The target is an acetyltransferase of the GNAT family from Gammaproteobacteria, possibly one domain of a longer protein. Enzymes of this family typically move an acetyl group from acetyl-CoA onto another molecule.

Target sequence: MSYIISQSSEKECRLLAELRVVAMQESLEALGRFDPVRARERFLSGFDAATTWTVKVEQELIGFYTYEPKIDHIWIGHLYIHPNYQSTGLGGKLLTELMLRAKQAGFPIRLGALKGSRSNEFYIKHGFKLTHEEEWDNYYEYKNC

The binder is a 63-residue miniprotein: a loose, charged N-terminal tail followed by three helices.

Starting binder sequence: SDSDRDDDRDRDRRRERGFSPRSRAQVRKLRAQMALALMAGDPVLFRALAAIYKATIERLLAQ

Modelled complex:
């Protein structure tokens, strides 16, 4: 599968918000927390095109992630693949590349995963360690030590 | 990452609440430059920018 990664533009914000809603729907419904209006609003209020990258196949948006450097770590606030492209290995390929770039920079990665979602096992499989829990989310860190 | 809440951004907002709009814009611009350096595979540029970013945050918090 041939795909292109590009820095997002401001005009893509609504499209990315909708992709997130679709990608998270099943997991949020399982927790009784699916609220697409709230999900869109939260995404729009935090959107920063400069730290957002889109994944496209033949100009079709199929995924995106954020990669946000901080003082002492890199934050991945989102990493979403459209359901039709899940189970293709794409998510793992993207995550492994981001982990390599963080290793070269000497920074750990931090991220969160919705409690009960398949993302928890995905991150643990890639070597992330649980650091703390909140009401709805588990938080993880990958160190290159 | 499929978190329903962005804890890291909430932490940034709390820390930066006392910054002027101009200072918040400066901080956001530095984070964008660091992200571009990372995605371009330039860890030397990234580390230089990260040092400037840390110093900037520390200066703004000391005001």
């Amino acid at each position: 599968m041939s795909y292109i990664i590009s820095q997002s533009s401001e005009k893509e914000c609504r499209l990315l918000a909708e992709l997130r809603v679709v990608a998270m729907q099943e997991s949020l419904e399982a927790l009784g927390r699916f609220d697409p209006v709230r999900a869109r609003e939260r995404f729009l209020s935090g959107f920063d095109a400069a730290t957002t990258w889109t994944v496209k196949v033949e100009q079709e948006l199929i995924g995106f992630y954020t990669y946000e450097p901080k003082i002492d770590h890199i934050w991945i606030g989102h990493l979403y693949i459209h359901p039709n492209y899940q189970s293709t290995g794409l998510g793992g390929k993207l995550l492994t590349e981001l982990m390599l770039r963080a290793k070269q920079a000497g920074f750990p990665i931090r991220l969160g995963a919705l409690k009960g979602s398949r993302s928890n096992e995905f991150y643990i499989k890639h070597g992330f360690k649980l650091t703390h829990e909140e009401e709805w989310d588990n938080y993880y860190e990958y160190k290159n030590c | 990452s499929d978190s329903d809440r962005d804890d890291d951004r909430d932490r940034d907002r709390r820390r930066e609440r006392g910054f002027s709009p101009r200072s918040r814009a400066q901080v956001r611009k530095l984070r964008a430059q660091m992200a571009l350096a990372l995605m371009a595979g330039d860890p030397v540029l990234f580390r230089a920018l990260a040092a400037i970013y840390k110093a900037t945050i520390e200066r703004l918090l000391a005001q």

The site on the target has a greasy centre, formed by Trp53, Tyr65, Tyr67, Pro69, Ile71, Ile74, Trp75, Leu98 and Phe107. Charged residues surround it: Arg38, Arg42, Lys70 and Arg101 are positive, Asp48, Glu68 and Asp137 negative. In the starting pose, binder helices 2 and 3 covered the greasy centre, while the tail and helix 1 ran along the charged edge.

None of these binders was made or tested; poses and binding effects alike are computed predictions. Each design below was compared with the baseline, the best binder so far.

## Design 1: Ser1Ala

The change was Ser1Ala, at the tip of the binder's tail. The Ser1 side chain hydrogen-bonded to the backbone of target Ile76, Gly77 and Gly112 and packed against Ile76 and His78. Its backbone bonded to Leu79, Tyr80 and Tyr123.

Introducing Ser1Ala was predicted to leave binding to the target about intact, so the baseline stayed. Ala1 kept the packing and the backbone bonds to Leu79 and Tyr123. Alanine has no hydroxyl to replace the side-chain bonds, which probably contributed little.

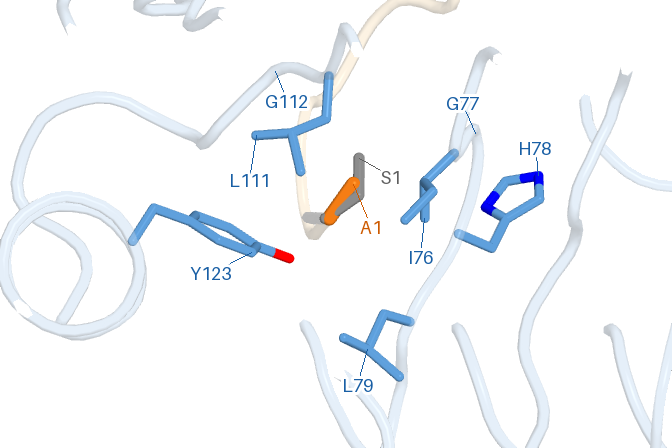
Close-up of Ser1Ala, with the old side chain in gray, the new one in orange and target residues, including Ile76, His78 and Gly112, in blue. Here and below, any dashes link polar atoms that lie close in one sampled model; the text goes by what most predictions agree on, which may be fewer bonds.

## Design 2: Phe46Leu

The change was Phe46Leu, in binder helix 3. Phe46 lay against target Pro69, Ala105 and Phe107.

What Phe46Leu did to binding, by prediction, was leave it much as it was; the baseline stayed. Leu46 still met Pro69 and Phe107 but lost Ala105. Both side chains are greasy, which probably explains the tolerance.

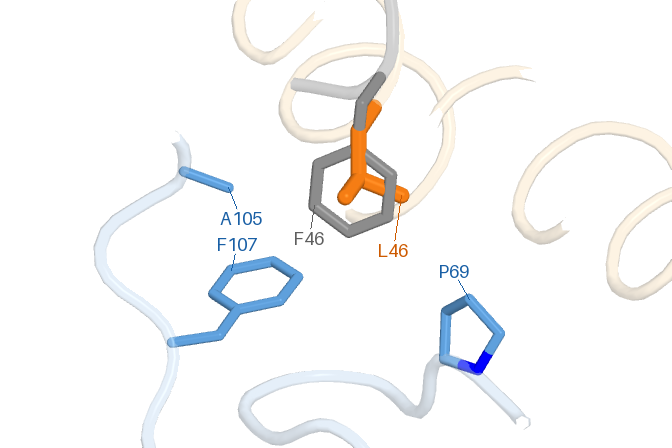
Close-up of Phe46Leu beside target Pro69, Ala105 and Phe107.

## Design 3: Arg5Glu, Arg47Trp and Lys54Phe

Three changes came together. In the tail, Arg5 sat near target Arg42, Asp137 and Tyr139 without firm contact. In helix 3, the Arg47 side chain hydrogen-bonded to the backbone of Gln104, and Lys54 packed against Ile71.

Carrying all three, the binder was expected to attach to the target far less firmly, and the baseline stayed. The model gave no trustworthy pose, so the new contacts are unknown and the loss cannot be assigned to any one change.

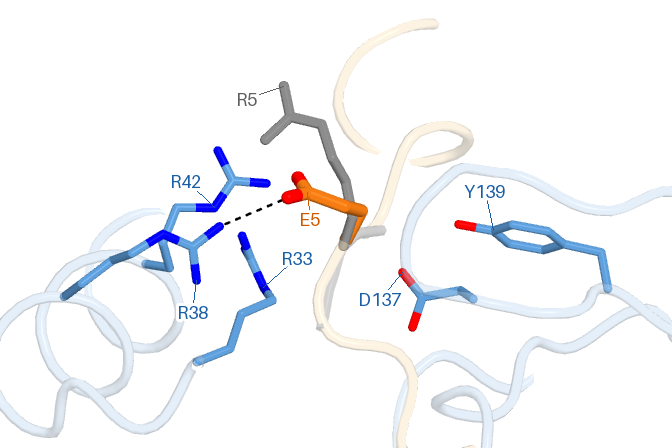
Close-up of Arg5Glu, with target Arg33, Arg38, Arg42, Asp137 and Tyr139.

## Design 4: Ser3Tyr, Asp4Asn and Lys54Tyr

Ser3 and Asp4 are in the tail, Lys54 in helix 3. Ser3 packed on target Gly112, hydrogen-bonded to Asp137 through its side chain and to Arg20 through its backbone. Asp4 formed salt bridges with Arg33 and Arg38, touched Leu28 and made a backbone bond to Asp137. Lys54 packed on Ile71.

Introducing the trio was predicted to lower binding to the target greatly; the baseline stayed. Tyr3 moved onto Leu28, Arg33 and Arg38, Asn4 bonded to Tyr139, and Tyr54 stayed on Ile71. Neutral Asn4 could not keep the salt bridges, a possible part of the loss, but the changes were not separated.

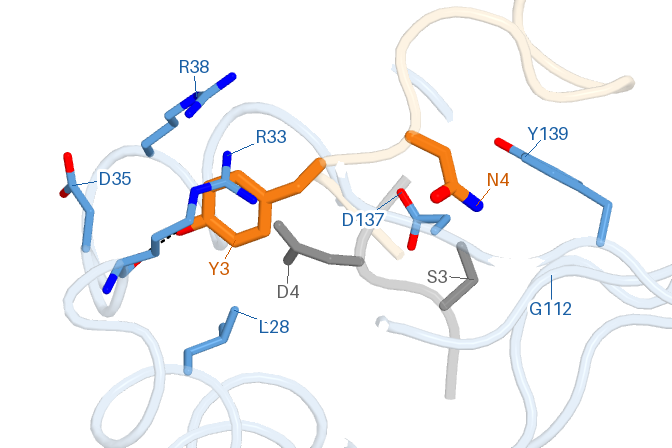
Close-up of Ser3Tyr and Asp4Asn, the old binder laid onto the new pose, with target Leu28, Arg33, Arg38 and Asp137 among the residues drawn.

## Design 5: Tyr53Trp

The change was Tyr53Trp, in helix 3. Tyr53 packed on target Lys70 and Ile71.

What Tyr53Trp did to binding, by prediction, was weaken it greatly, and the baseline stayed. Trp53 touched the same two residues, but contacts elsewhere disappeared, including the salt bridge from binder Asp8 to Lys70. The local contacts do not explain the drop; the larger ring may simply have fitted poorly.

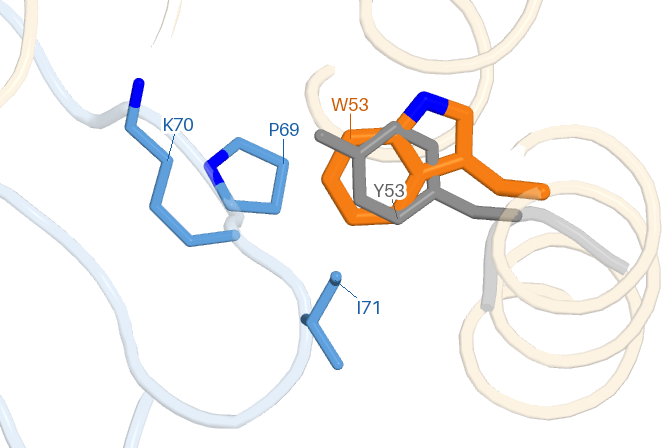
Close-up of Tyr53Trp beside target Pro69, Lys70 and Ile71.

## Design 6: Asp2Thr, Ser3Val and Arg5Glu

All three changes were in the tail. The Asp2 side chain bonded to target Ser117, Ser119 and the backbone of Leu114, and it packed on Tyr80. Ser3 held Gly112, Asp137 and Arg20, while Arg5 had only loose contacts near Arg42, Asp137 and Tyr139.

Carrying these changes, the binder was expected to attach to the target with about equal firmness; the baseline stayed. Thr2 packed on Met24 and Tyr80, and Val3 on Gly112, Asp137 and Tyr139. Glu5 formed salt bridges with Arg33, Arg38 and Arg42. Those opposite charges may have offset the polar bonds lost at position 2.

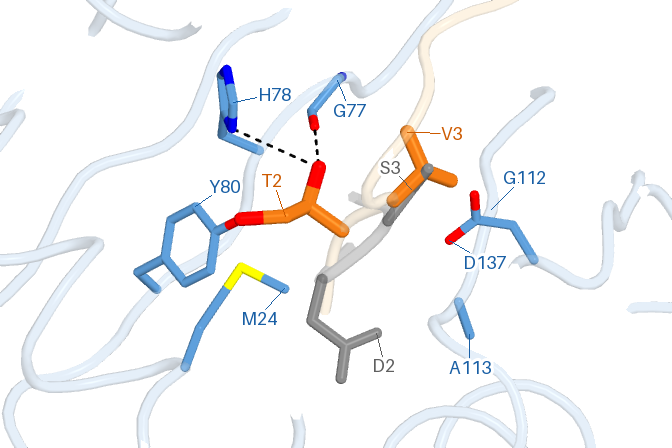
Close-up of Asp2Thr and Ser3Val, with target Met24, Tyr80, Gly112 and Asp137 among the residues drawn.

## Design 7: Leu38Glu

The change was Leu38Glu, in helix 2. Leu38 packed on target Tyr67, Pro69 and Ile74, and its backbone bonded to Arg101.

Introducing Leu38Glu was predicted to lower binding to the target greatly, and the baseline stayed. No reliable pose emerged to show the new contacts. The likely reason is that a charged side chain suits this greasy spot badly.

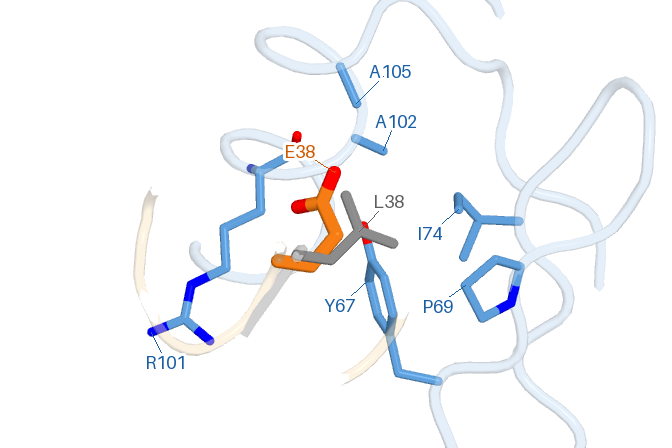
Close-up of Leu38Glu, with target Tyr67, Pro69, Ile74 and Arg101 among the residues drawn.

## Design 8: Leu38Lys, Pro43Val and Ala50Arg

Leu38, in helix 2, again covered target Tyr67, Pro69 and Ile74. In helix 3, Pro43 packed on Gln104, and Ala50 sat near Phe107 with little contact.

What the three changes did to binding, by prediction, was weaken it greatly; the baseline stayed. The pose was again too uncertain to read. Lys38 also put a charge in the greasy spot and is a plausible cause, though the other two changes cannot be cleared.

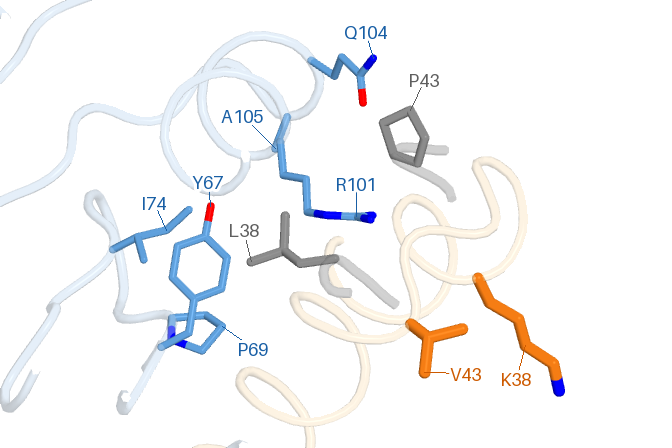
Close-up of Leu38Lys and Pro43Val, the variant laid onto the earlier design's pose, with target Tyr67, Pro69, Ile74 and Gln104 among the residues drawn.

## Design 9: Asp8Leu

The change was Asp8Leu, at the start of helix 1. Asp8 formed a salt bridge with target Lys70, hydrogen-bonded to His73 and packed on Trp75.

Carrying Asp8Leu, the binder was expected to attach to the target with about equal firmness, and the baseline stayed. Leu8 kept only Trp75. Elsewhere, binder Arg31 gained a salt bridge with Glu68 and Arg5 one with Glu134, which may have made up for the lost polar contacts.

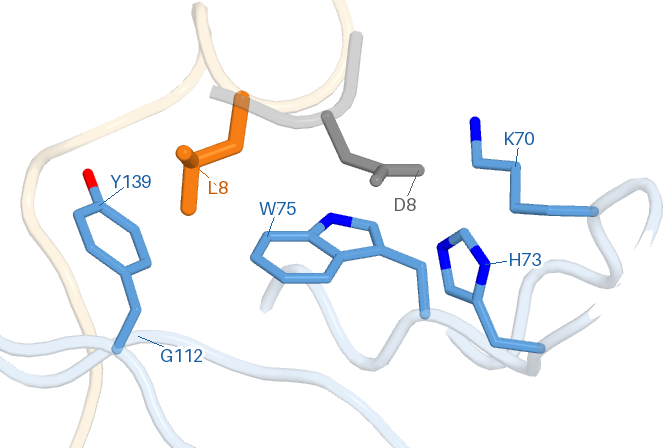
Close-up of Asp8Leu, with target Lys70, His73 and Trp75 among the residues drawn.

## Design 10: Asp8Glu

The change was Asp8Glu, at the same position. The baseline still had Asp8, with its contacts to target Lys70, His73 and Trp75.

Introducing Asp8Glu was predicted to raise binding to the target, a plain gain, and this design became the new baseline. Glu8 kept the bond to His73 and packed on both His73 and Trp75, although the salt bridge with Lys70 was no longer seen. The longer side chain, with its charge unchanged, probably covers His73 better.

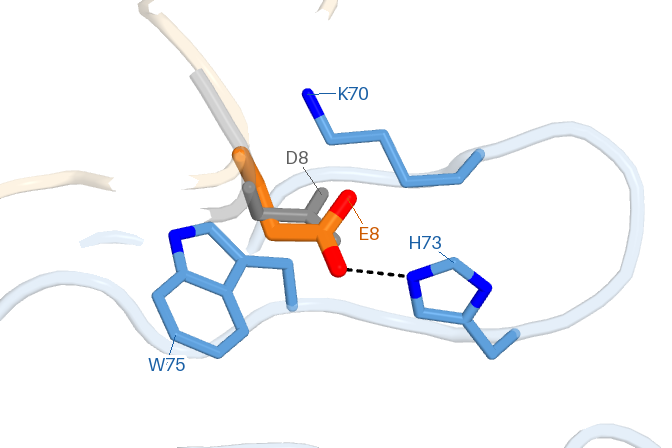
Close-up of Asp8Glu beside target Lys70, His73 and Trp75.

## Design 11: Arg5Asp

The change was Arg5Asp, in the tail. Arg5 sat close to target Arg42, positive beside positive.

What Arg5Asp did to binding, by prediction, was leave it about as it was; the baseline stayed. Asp5 formed a salt bridge with Arg42 and a backbone bond to Asp137. Its charge also lay near that of Asp137, which may have cancelled the benefit.

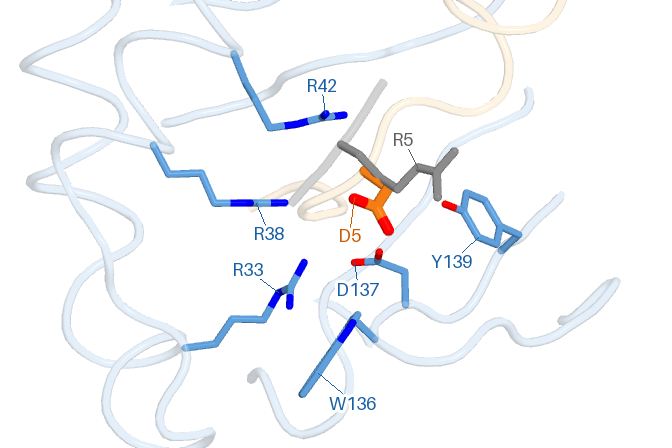
Close-up of Arg5Asp, with target Arg42, Asp137 and Tyr139 among the residues drawn.

## Design 12: Asp2Met, Arg9Ser and Tyr53Phe

The changes fell in the tail, helix 1 and helix 3. Asp2 packed on target Tyr80, Ala113 and Leu114 and bonded to Ser117, Ser119 and the backbone of Leu114. Arg9 formed a salt bridge with Glu68 and bonded to the backbone of Gly46. Tyr53 packed on Lys70 and Ile71.

Carrying the three changes, the binder was expected to attach to the target more firmly, again a plain gain, and it became the new baseline. Met2 had no lasting contact, Ser9 kept a hydrogen bond to Glu68, and Phe53 still covered Lys70 and Ile71. Binder Asp7 now packed on Trp75, while Ser1 lost contacts. The contacts do not clearly explain the gain, and no single change can claim it.

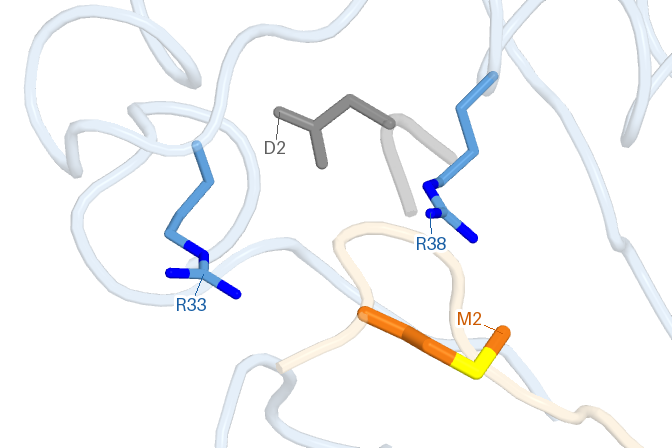
Close-up of Asp2Met, the old binder laid onto the new pose, with target Arg33 and Arg38.

## Design 13: Glu8Asn

The change was Glu8Asn, in helix 1. Glu8 hydrogen-bonded to target His73 and packed on His73 and Trp75.

Introducing Glu8Asn was predicted to lower binding to the target, and the baseline stayed. Asn8 came near Lys70 and Trp75 without settling on either. It is shorter and uncharged, which probably cost it the hold on His73.

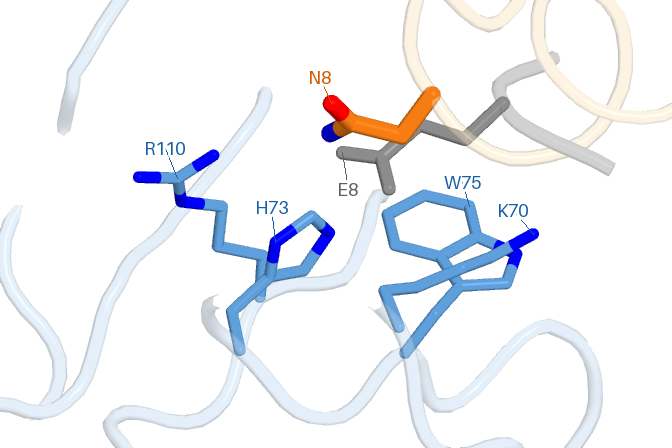
Close-up of Glu8Asn, with target Lys70, His73, Trp75 and Arg110.

## Design 14: Leu38Tyr

The change was Leu38Tyr, in helix 2. Leu38 packed on target Tyr67 and Ile74, with a backbone bond to Arg101.

What Leu38Tyr did to binding, by prediction, was weaken it greatly; the baseline stayed. Tyr38 actually touched more, adding Arg101, Ala102 and Ala105 and bonding to the backbone of Leu98 and Ala102. Binder Arg31, however, lost its salt bridge with Glu68. The larger side chain may have crowded the spot.

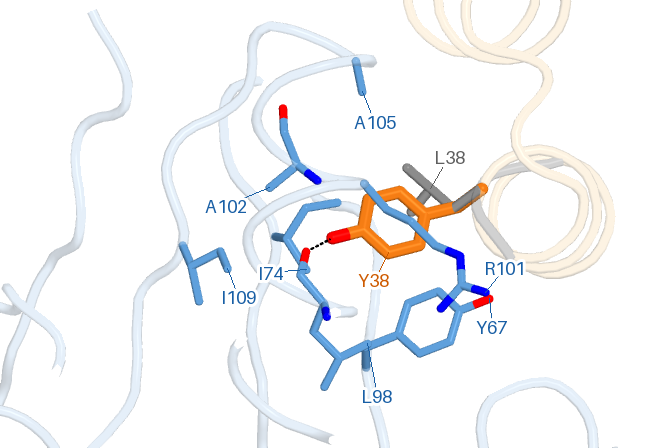
Close-up of Leu38Tyr, with target Tyr67, Ile74, Arg101 and Ala105 among the residues drawn.

## Design 15: Asp4Gln, Asp6Ser and Ser9Thr

Asp4 and Asp6, in the tail, lay loosely near target Arg42, with Asp4 also near Arg38. Ser9, in helix 1, hydrogen-bonded to Glu68.

Carrying these changes, the binder was expected to attach to the target less firmly, and the baseline stayed. Gln4 bonded to Tyr80, but Ser6 and Thr9 held nothing steadily. Removing two negative charges near arginines may have hurt, though the three effects were not separated.

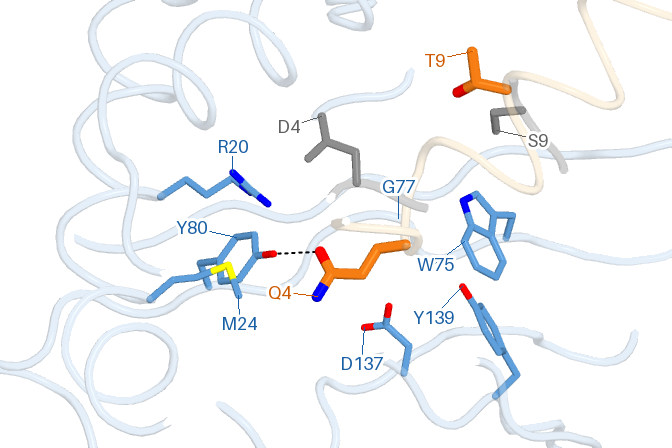
Close-up of Asp4Gln and Ser9Thr, the old binder laid onto the new pose, with target Trp75, Tyr80 and Asp137 among the residues drawn.

## Design 16: Arg28Lys

The change was Arg28Lys, in helix 2. Arg28 formed a salt bridge with target Asp48.

Introducing Arg28Lys was predicted to leave binding to the target about intact; the baseline stayed. Lys28 only came near Asp48, but it kept the positive charge there, which may be enough.

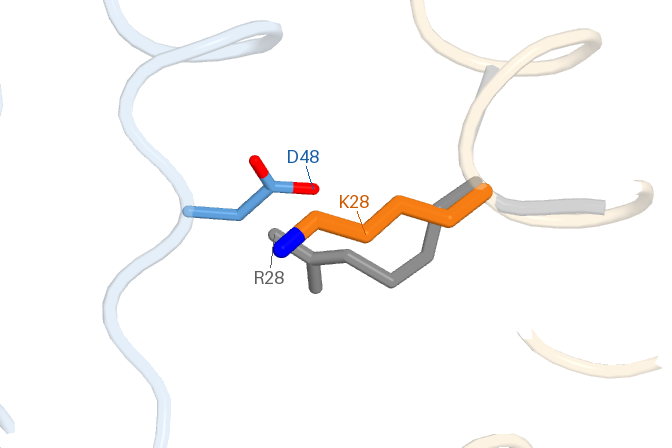
Close-up of Arg28Lys beside target Asp48.

## Design 17: Leu36Phe

The change was Leu36Phe, in helix 2. Leu36 packed on target Trp53.

What Leu36Phe did to binding, by prediction, was leave it about as it was, and the baseline stayed. Phe36 had no steady contact with the target, so the touch on Trp53 probably mattered little.

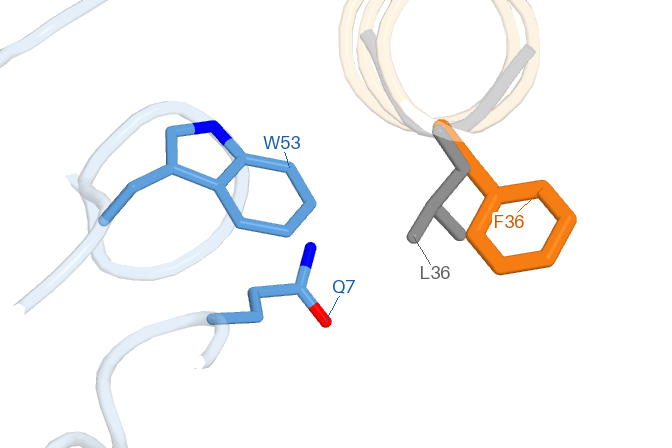
Close-up of Leu36Phe, with target Gln7 and Trp53.

## Design 18: Arg31Trp

The change was Arg31Trp, in helix 2. Arg31 formed a salt bridge with target Glu68 and packed on Thr51.

Carrying Arg31Trp, the binder was expected to attach to the target less firmly; the baseline stayed. Trp31 spread over Asp48, Thr51, Glu68 and Pro69 and bonded to the backbone of Pro69. That wider contact probably did not repay the lost charge pairing with Glu68.

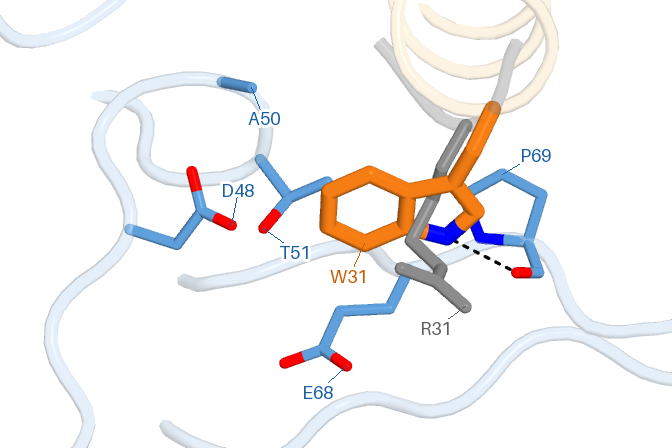
Close-up of Arg31Trp, with target Asp48, Thr51, Glu68 and Pro69 among the residues drawn.

## Design 19: Asp4Val, Arg5His and Glu8Gln

Asp4 lay loosely near target Arg38 and Arg42, and Arg5 made a backbone bond to Arg42. Glu8, in helix 1, bonded to His73 and packed on His73 and Trp75.

Introducing the trio was predicted to lower binding to the target greatly, and the baseline stayed. Val4 packed on Met24, Leu114 and Asp137, His5 on Arg42, and Gln8 kept His73 and Trp75. Binder Asp10 lost its salt bridge with Arg42. The loss of negative charge at positions 4 and 8 may have contributed, but the changes cannot be told apart.

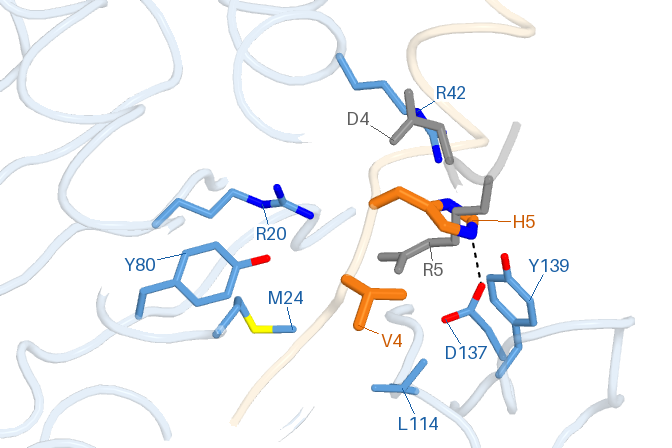
Close-up of Asp4Val and Arg5His, the old binder laid onto the new pose, with target Met24, Arg42, Leu114 and Asp137 among the residues drawn.

## The best design

The best binder was Design 12, which carried Asp2Met, Asp8Glu, Arg9Ser and Tyr53Phe. Its binding was predicted to be far stronger than that of the starting design.

Final binder sequence: SMSDRDDESDRDRRRERGFSPRSRAQVRKLRAQMALALMAGDPVLFRALAAIFKATIERLLAQ

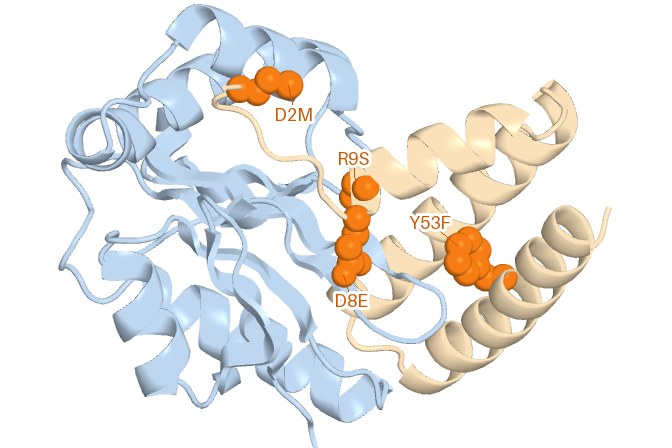
The whole final complex, with the target in pale blue, the binder in pale orange and the side chains that differ from the start as orange spheres.

## What this target wants from a binder

The predictions favor a greasy core framed by matched charges. Position 38 needs leucine against target Tyr67 and Ile74: glutamate and tyrosine each failed badly alone, and lysine failed within a group. Position 46 accepts phenylalanine or leucine near Pro69 and Phe107. Position 53 suits tyrosine or phenylalanine over Lys70 and Ile71, but not the larger tryptophan.

At position 8, glutamate was favored beside His73 and Trp75. Aspartate and leucine were about equal to each other and weaker than glutamate, and asparagine also fell short of it. Glutamine appeared only in a failed group. Position 31 wants arginine facing Glu68, while position 28 takes arginine or lysine near Asp48.

The tail is more forgiving. Position 1 accepted alanine, and position 5 accepted aspartate, as well as glutamate alongside other changes. Keeping negative charge at positions 4 and 6, near Arg38 and Arg42, looks prudent, though those losses came in groups. The same doubt covers replacing Arg47 or Lys54 with aromatic residues.

The main things to avoid are charge or extra bulk at position 38, and trading a charge pair for mere surface coverage. More contacts did not reliably mean stronger predicted binding.